The target was a glyoxalase/bleomycin resistance protein/dioxygenase superfamily protein.

Target sequence: MSVQLNHTIVHSRDNRESATFLAHILGLEVGTEWGPFVPVETANGVTLDFATVPAESLTVQHYAFLLSEEEFDVAFAKIRSAKVPYFADPHGRHPGEINHNDGGRGVYFTDPNGHGMEIITRPYGYQEPDAA

Starting minibinder: GKRPVEQPPLLVSLDPDITEAEAEAALRDRIRERAERWEGAPIEDLRISVDFYRDGDDLWATVEHTYTVVDRQ

Predicted complex (target, then binder):
């Protein structure tokens, strides 16, 4: 057995609102609330547990999701239909654009909490990491 | 003091049979309550912009909003 990420908490101003936002864009389902969490499960079995936290406790994070080309088409159409601002880069320097990094497509958008969300169709290439 | 705030867009799912006028009124009330709860303080000058769209038979709205937070102390 190999180590796998099983779940993570997403800090939220309102857990159901946040789960609804991301699940709608990604074509995922909002799960049944349990305890403080509204879960959204991704296809590889990782659960995002959206938890409502006070304003002073909310830490903005970055979340990236790997989609098929077809899933990207659907998600991006929803981003455009919803008029959610989107960017080719993580710093907002290229508004209204997508990127073609790593031979695929990628785009960034901000969720209601200020989290930087990213969807991509190819994993980042295996090059020297600048990440993290 | 007073500080202006611009909030990220919020997406809401709506009753597919609601009229836009009914939805906008309900959204304004909801957004005020949400903002005052989040800020822990009263707000004023609430402005909303509501963009409705359909996803299949489902009705959605994107709500952009700005307001001013009023610090009493």
């Amino acid at each position: 057995m190999s180590v796998q990420l099983n779940h993570t908490i997403v800090h939220s101003r309102d857990n159901r609102e946040s789960a609804t936002f991301l699940a709608h864009i990604l074509g995922l389902e909002v799960g049944t609330e349990w305890g403080p969490f509204v879960p959204v499960e991704t296809a590889n079995g990782v659960t995002l547990d959206f938890a409502t936290v006070p304003a002073e406790s909310l830490t903005v994070q970055h979340y990236a999701f790997l989609l098929s080309e077809e899933e990207f088409d659907v998600a991006f159409a929803k981003i455009r239909s919803a008029k959610v601002p989107y960017f080719a880069d993580p710093h907002g320097r290229h508004p209204g654009e997508i990127n073609h990094n790593d031979g695929g497509r990628g785009v960034y958008f901000t969720d209601p909490n200020g989290h930087g969300m990213e969807i991509i169709t190819r994993p980042y290439g295996y090059q020297e990491p600048d990440a993290a | 003091g007073k500080r202006p705030v611009e909030q990220p867009p919020l997406l809401v799912s709506l009753d597919p049979d609601i009229t836009e006028a009914e939805a906008e009124a309900a959204l304004r009330d909801r957004i005020r309550e949400r903002a005052e709860r989040w800020e822990g303080a009263p707000i004023e000058d609430l402005r909303i912009s509501v963009d409705f769209y359909r996803d299949g038979d489902d009705l959605w709205a994107t709500v952009e909003h700005t307001y001013t937070v009023v610090d009493r102390q």

All structures and binding outcomes described here were computed, not measured.

The first variant changed the binder's E to F at position 24 and W to F at position 38, both in its helix. E24 had no lasting target contact, while W38 lay against the target's R13, P54, A55 and L58. Predicted binding improved, and the variant became the parent. F24 made no lasting contact either, F38 met the target's R13 and D14, and binder R37 gained a salt bridge to D14. The smaller ring may have let the helix settle better, although neither edit was tested alone.

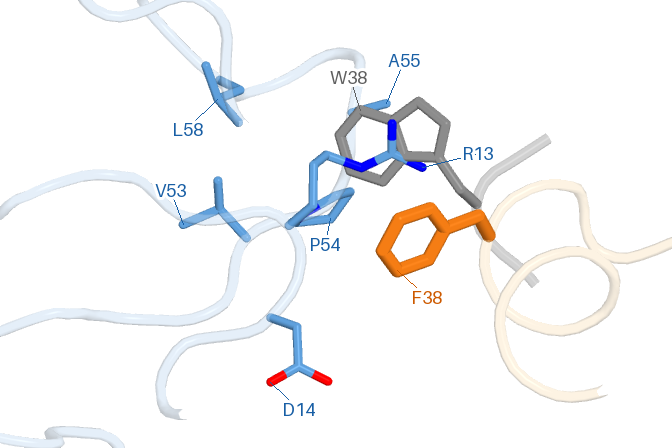
W to F at position 38, with the old side chain gray, the new one orange, and target residues including R13, D14 and P54 blue. Here and below, any dashes link polar atoms that lie close in one sampled model; the text goes by what most predictions agree on, which may be fewer bonds.

Next came F to L at position 38, removing the ring beside the target's R13 and D14. The model indicated a probable impairment, so F38 stayed. Leucine reached only R13, and binder R34 now sat near that like charge. A flat ring probably covered this surface better than a branched side chain.

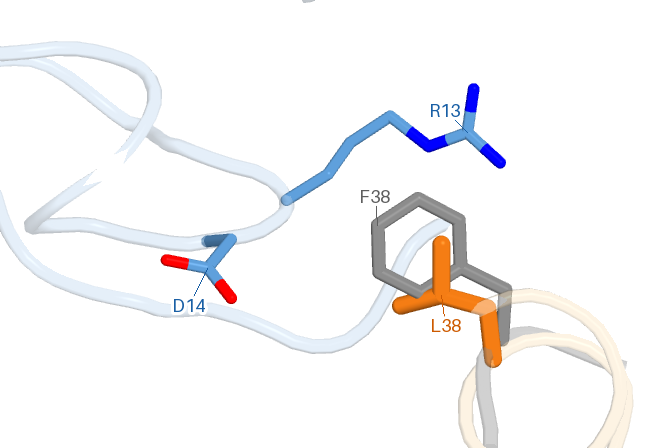
F to L at position 38, beside target R13 and D14.

R to Y at position 37 was paired with T to V at position 62, in the fourth strand. R37 had formed a salt bridge with target D14, and T62 a hydrogen bond with the backbone of target A82. The variant was predicted to be a far weaker binder than the parent and was discarded. It could not be placed reliably on the target. Losing the charge, the hydroxyl or both could have been responsible.

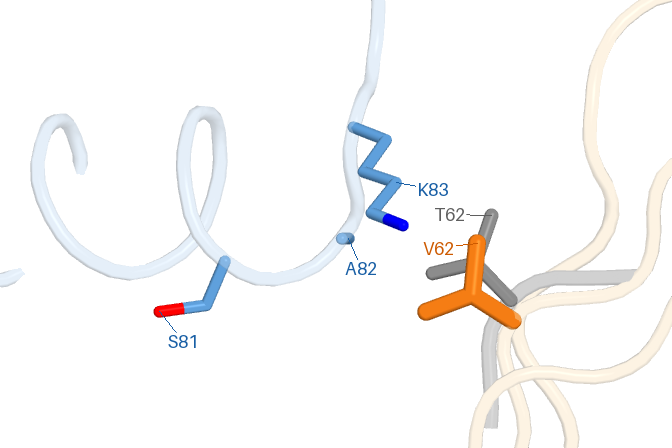
T to V at position 62, near target S81, A82 and K83.

Another variant changed S to P at position 13 and I to M at position 48, in the second and third strands, where neither residue had consistently touched the target. It was a keeper, expected to bind better, and became the parent. P13 rested on target T20, while M48 made no steady contact. The added nonpolar contact may have helped, but an effect of methionine on the fold could not be excluded.

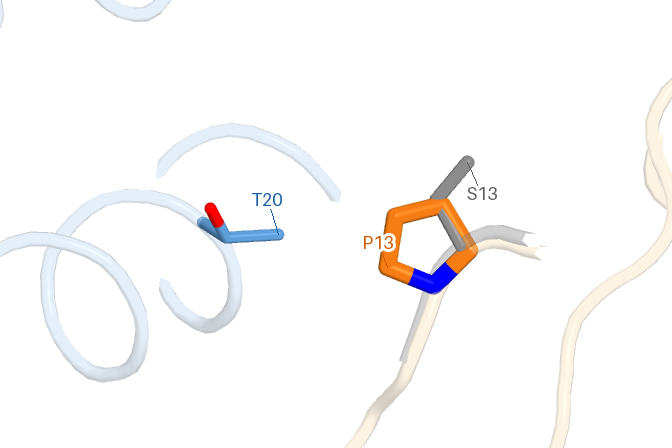
S to P at position 13, beside target T20.

L to M at position 11 came with Y to Q at position 53. From the second strand, L11 had contacted the target's hydrophobic F21, I25, A82 and V84; from the third, Y53 had hydrogen-bonded to target H24 and covered S81 and A82. Against the parent, the variant ranked far lower for predicted binding. M11 exchanged I25 for H24, and Q53 lost the hydrogen bond. Either change might have loosened the fit.

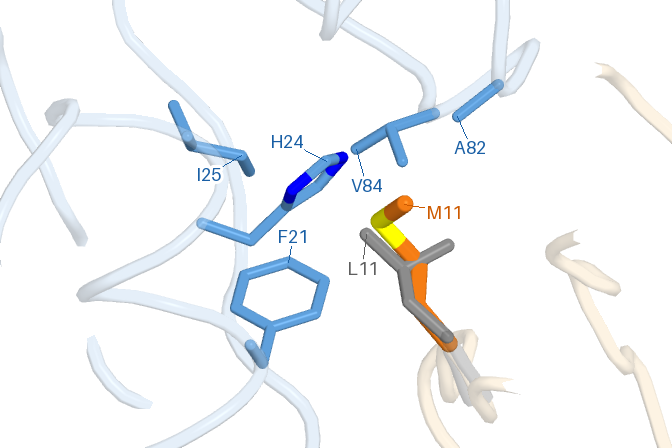
L to M at position 11, among target F21, H24, I25, A82 and V84.

P to V at position 9 altered a loop residue that had grazed the target's F21, P85 and P112. Binding held steady in the model, and the parent was retained. Valine also brushed target V84 and D111, but all its contacts remained light, which probably explained the indifference.

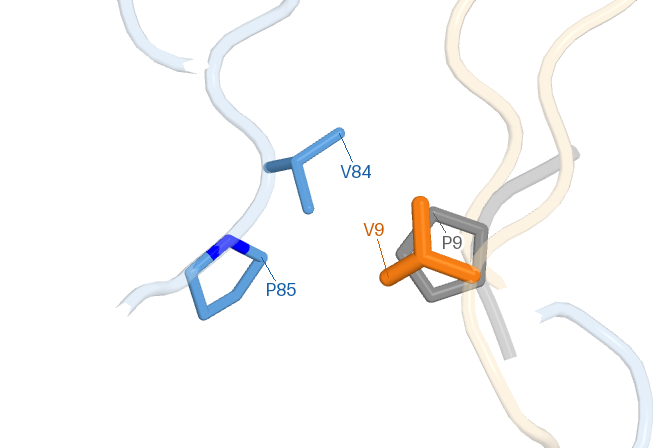
P to V at position 9, near target V84 and P85.

L to M at position 11 was then made alone, at the leucine facing target F21, I25, A82 and V84. Predicted binding was severely impaired. Methionine kept those neighbors and added H24, while binder D55 lost its salt bridge to target K78 and binder F38 a backbone hydrogen bond to target R13. The longer, more flexible chain may have fitted the patch poorly despite touching more of it.

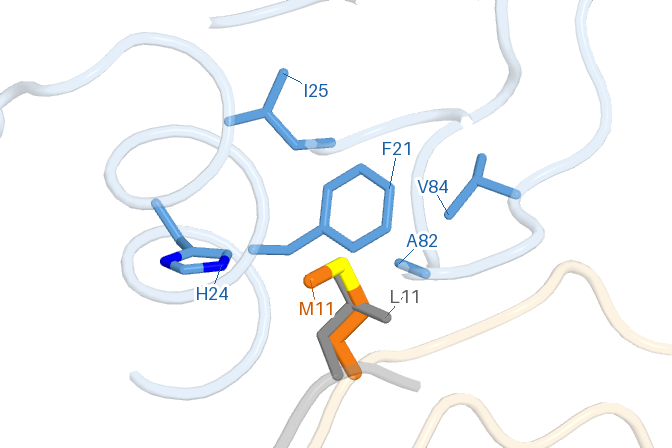
L to M at position 11 alone, with target F21, H24, I25, A82 and V84.

P to Y at position 8 accompanied W to N at position 60. The loop proline had touched target P112, and the fourth-strand tryptophan target T20 and H24. The prediction was a large impairment. Y8 spread over the target's T110, P112, N113 and G114, but N60 held no lasting contact, and the binder shifted, drawing its L11 off target I25, A82 and V84. Added bulk in the loop or loss of the broad indole could have unseated it.

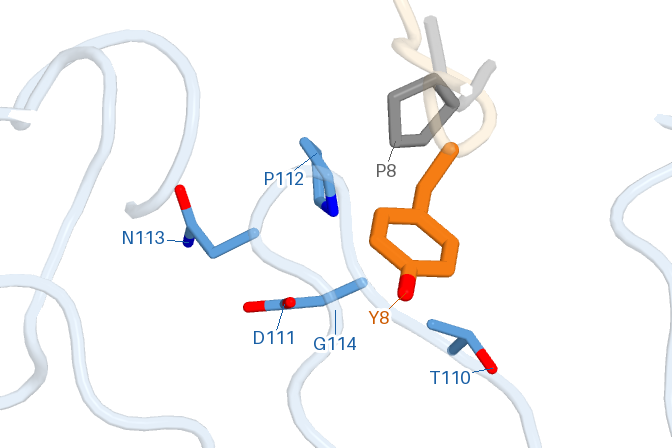
P to Y at position 8, along target T110 to G114.

L to Y at position 10 and L to V at position 11 replaced strand neighbors, the former touching target E17 and the latter the hydrophobic patch around target F21. The variant was modelled as about equally effective and was not adopted. V11 reached only target F21 and H24, while Y10 added target P112. Binder Q7 gained hydrogen bonds to target R13 and E17, and binder R30 lost its salt bridge to E17. Gains and losses may have cancelled.

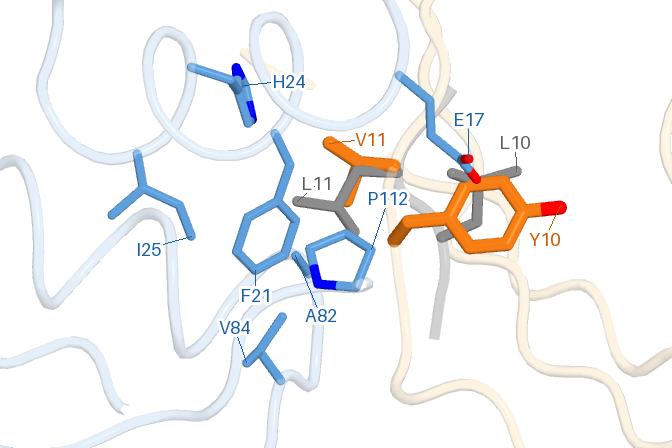
L to Y at position 10 and L to V at position 11, with target residues including E17, F21, H24 and P112.

L to A at position 11 was combined with Y to L at position 53, altering both the leucine on the target's F21 patch and the tyrosine bonded to target H24. This variant was dropped, with much worse binding predicted. No dependable bound arrangement emerged, so contacts could not explain the result, though both edits removed surface that had probably helped seat the strands.

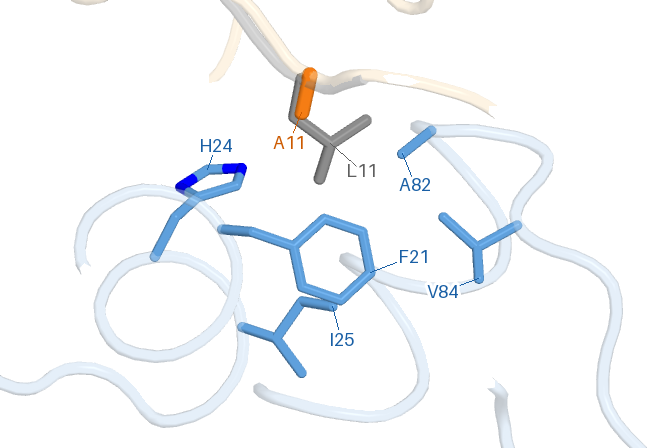
L to A at position 11, overlaid on the parent's pose beside target F21, I25, A82 and V84.

Q to P at position 7 changed a loop residue with no persistent target contact in the parent. The variant ranked higher for predicted binding and became the new parent. P7 lay against target R13, binder P8 extended onto target T110 and D111, and binder R34 reached target D14. Proline restricts the backbone and may have held the loop in a shape suited to this surface.

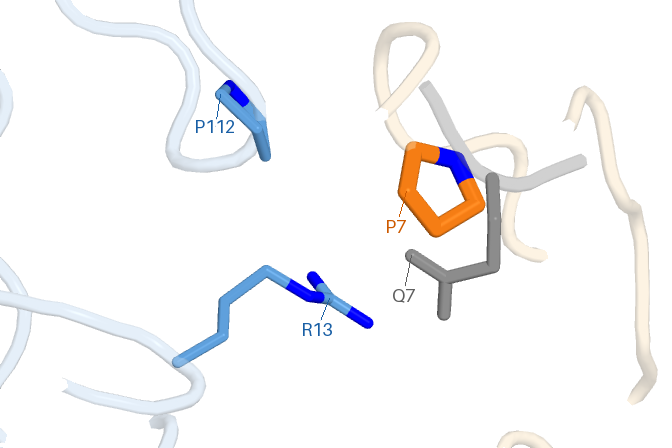
Q to P at position 7, near target R13 and P112.

R to M at position 34 was tried with Y to D at position 53. R34 had formed salt bridges with target D14 and E17, and Y53 had met target H24, S81 and A82. Binding dropped sharply in the model. M34 still touched the acids but could not pair with their charges, D53 kept only S81, now with a hydrogen bond, and binder L11 slipped off target I25 and V84. Lost charge pairing and lost aromatic cover were both plausible causes.

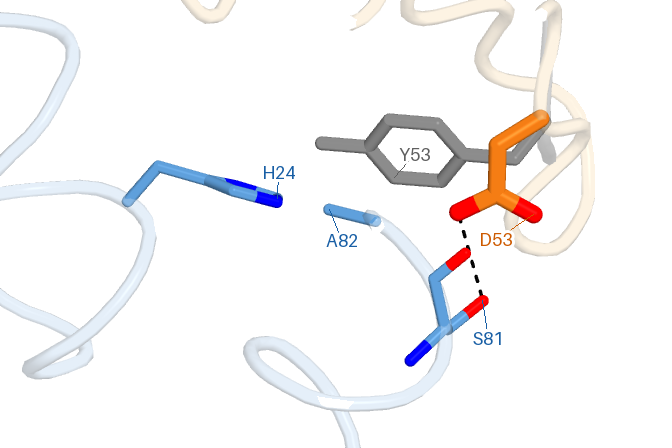
Y to D at position 53, beside target H24, S81 and A82.

L to V at position 11 returned, now with D to A at position 55. L11 had spanned the target's F21 patch, while third-strand D55 had touched target H24 and paired with K78. Computed binding was impaired. V11 retained only F21, and A55 merely skimmed H24. The shorter reach, the missing salt bridge or both probably contributed.

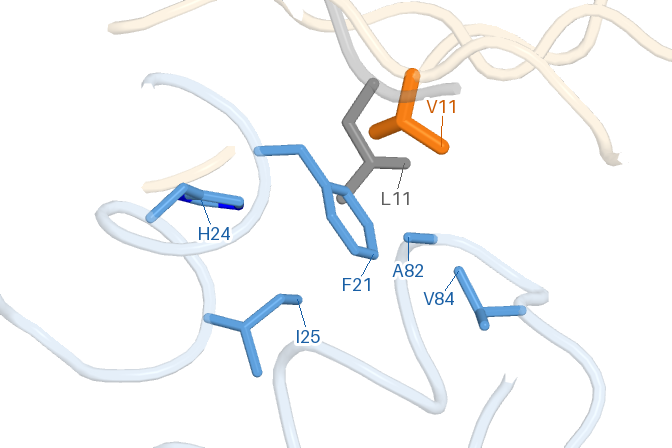
L to V at position 11, among target F21, H24, I25, A82 and V84.

F to Q at position 38 replaced a ring that, in this parent, contacted the target's R13, V53, P54, A55 and L58, with a hydrogen bond between its backbone and that of A55. A severe impairment was predicted. Glutamine kept only R13, and binder P7 lost its contact with that arginine. A flexible polar chain apparently could not substitute on this largely nonpolar surface.

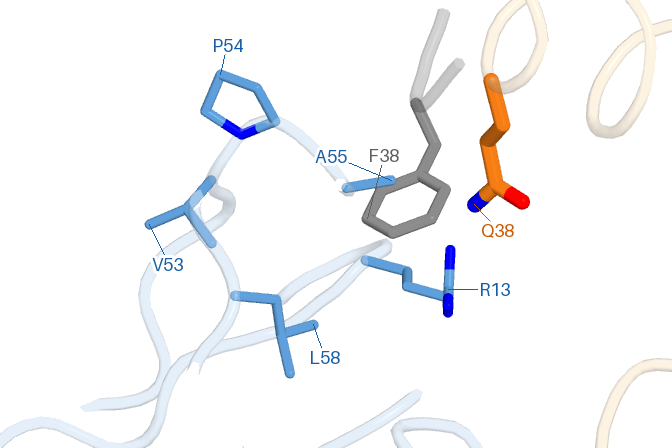
F to Q at position 38, facing target R13, V53, P54, A55 and L58.

L to F at position 10 enlarged a side chain that now rested on target P112. The variant was expected to bind about as well as the parent, which was kept. F10 held P112 and added target E17, suggesting that there was room for a ring but little benefit from one.

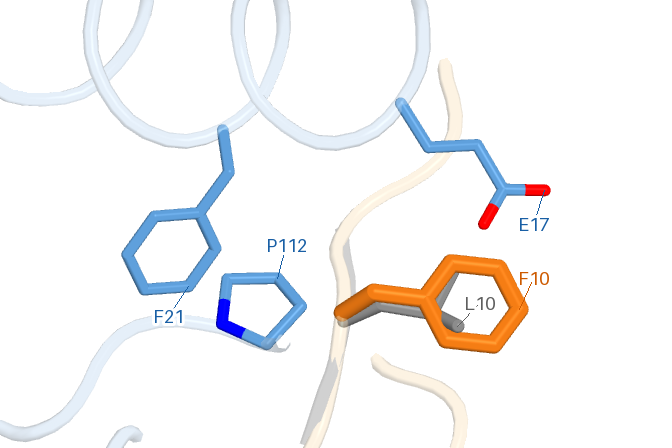
L to F at position 10, near target E17, F21 and P112.

L to F at position 11 and Y to F at position 53 placed a ring on the target's F21 patch and removed the hydroxyl beside target H24. The variant was set aside, with worse predicted binding. F11 touched target F21 and A82 but not I25 or V84, and F53 kept target S81 and A82 without the bond to H24. A mismatch in shape or the missing hydrogen bond may have been the cost.

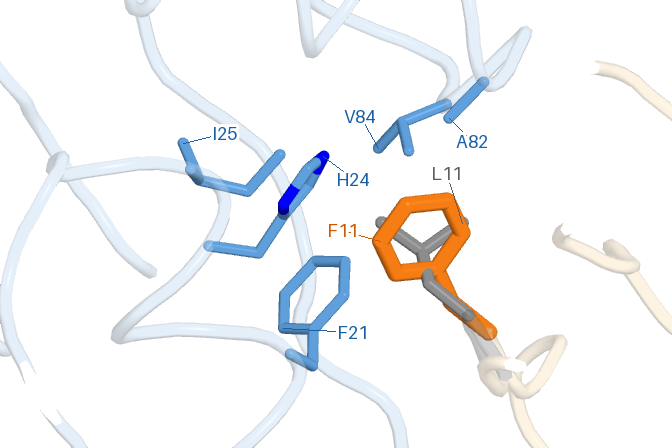
L to F at position 11, among target F21, H24, I25, A82 and V84.

P to Y at position 7 replaced the proline lying against target R13. Compared with the parent, the variant ranked lower for computed binding. Tyrosine also contacted R13, whose hydrogen bond passed from binder Y67 to binder H65. With contacts so similar, proline's advantage more likely lay in its restraint of the loop.

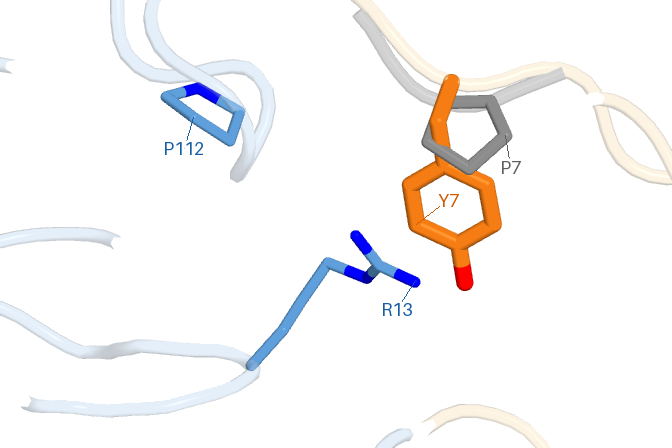
P to Y at position 7, near target R13 and P112.

P to N at position 8 was tried with F to M at position 38. P8 had lain along target T110, D111 and P112, and F38 against target R13 and the surface around P54. Modelled binding fell steeply. N8 retained only P112, hydrogen-bonding to its backbone, and M38 only R13. The retreat at position 38 resembled those of leucine and glutamine, though a looser loop may have shared the blame.

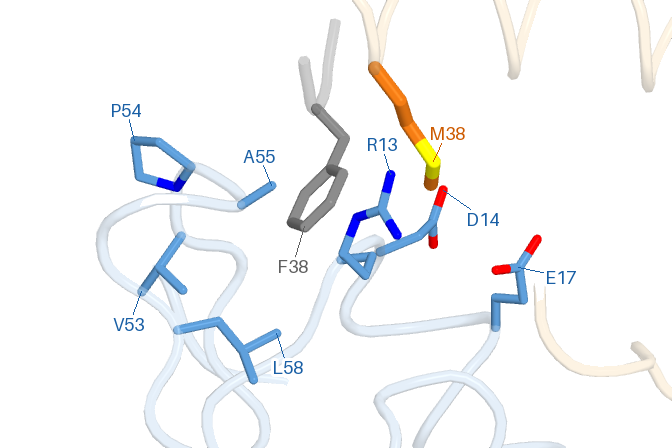
F to M at position 38, with target residues including R13, V53, P54, A55 and L58.

The best design therefore carried Q to P at position 7, S to P at position 13, E to F at position 24, W to F at position 38 and I to M at position 48. It was predicted to bind far better than the start, with a confidently modelled interface.

Final sequence: GKRPVEPPPLLVPLDPDITEAEAFAALRDRIRERAERFEGAPIEDLRMSVDFYRDGDDLWATVEHTYTVVDRQ

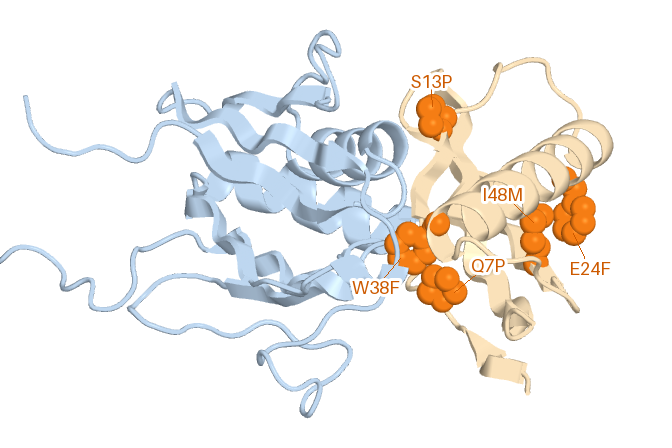
The final complex, with the target pale blue, the binder pale orange and the side chains that differ from the start as orange spheres.

The predictions favored a binder with closely fitted nonpolar anchors: leucine at position 11 on the target's F21, I25, A82 and V84, and phenylalanine at position 38 against the target's R13 and the surface around P54. They also favored proline at position 7, beside target R13. Methionine at 11, leucine or glutamine at 38 and tyrosine at 7 were the edits most clearly to avoid, since each lowered predicted binding alone, whereas valine at 9 and phenylalanine at 10 were tolerated.

Around these anchors, the favored design set arginines at 30, 34 and 37 against the target's acidic D14 and E17, and aspartates at 51 and 55 against its K83 and K78. Binder Y53 and T62 supplied hydrogen bonds to target H24 and the A82 backbone, binder W60 covered target T20 and H24, and prolines at 8 and 13 rested on target P112 and T20. The evidence for these supporting residues came only from paired edits or modelled contacts, but it consistently favored keeping their charges, hydroxyls and rings.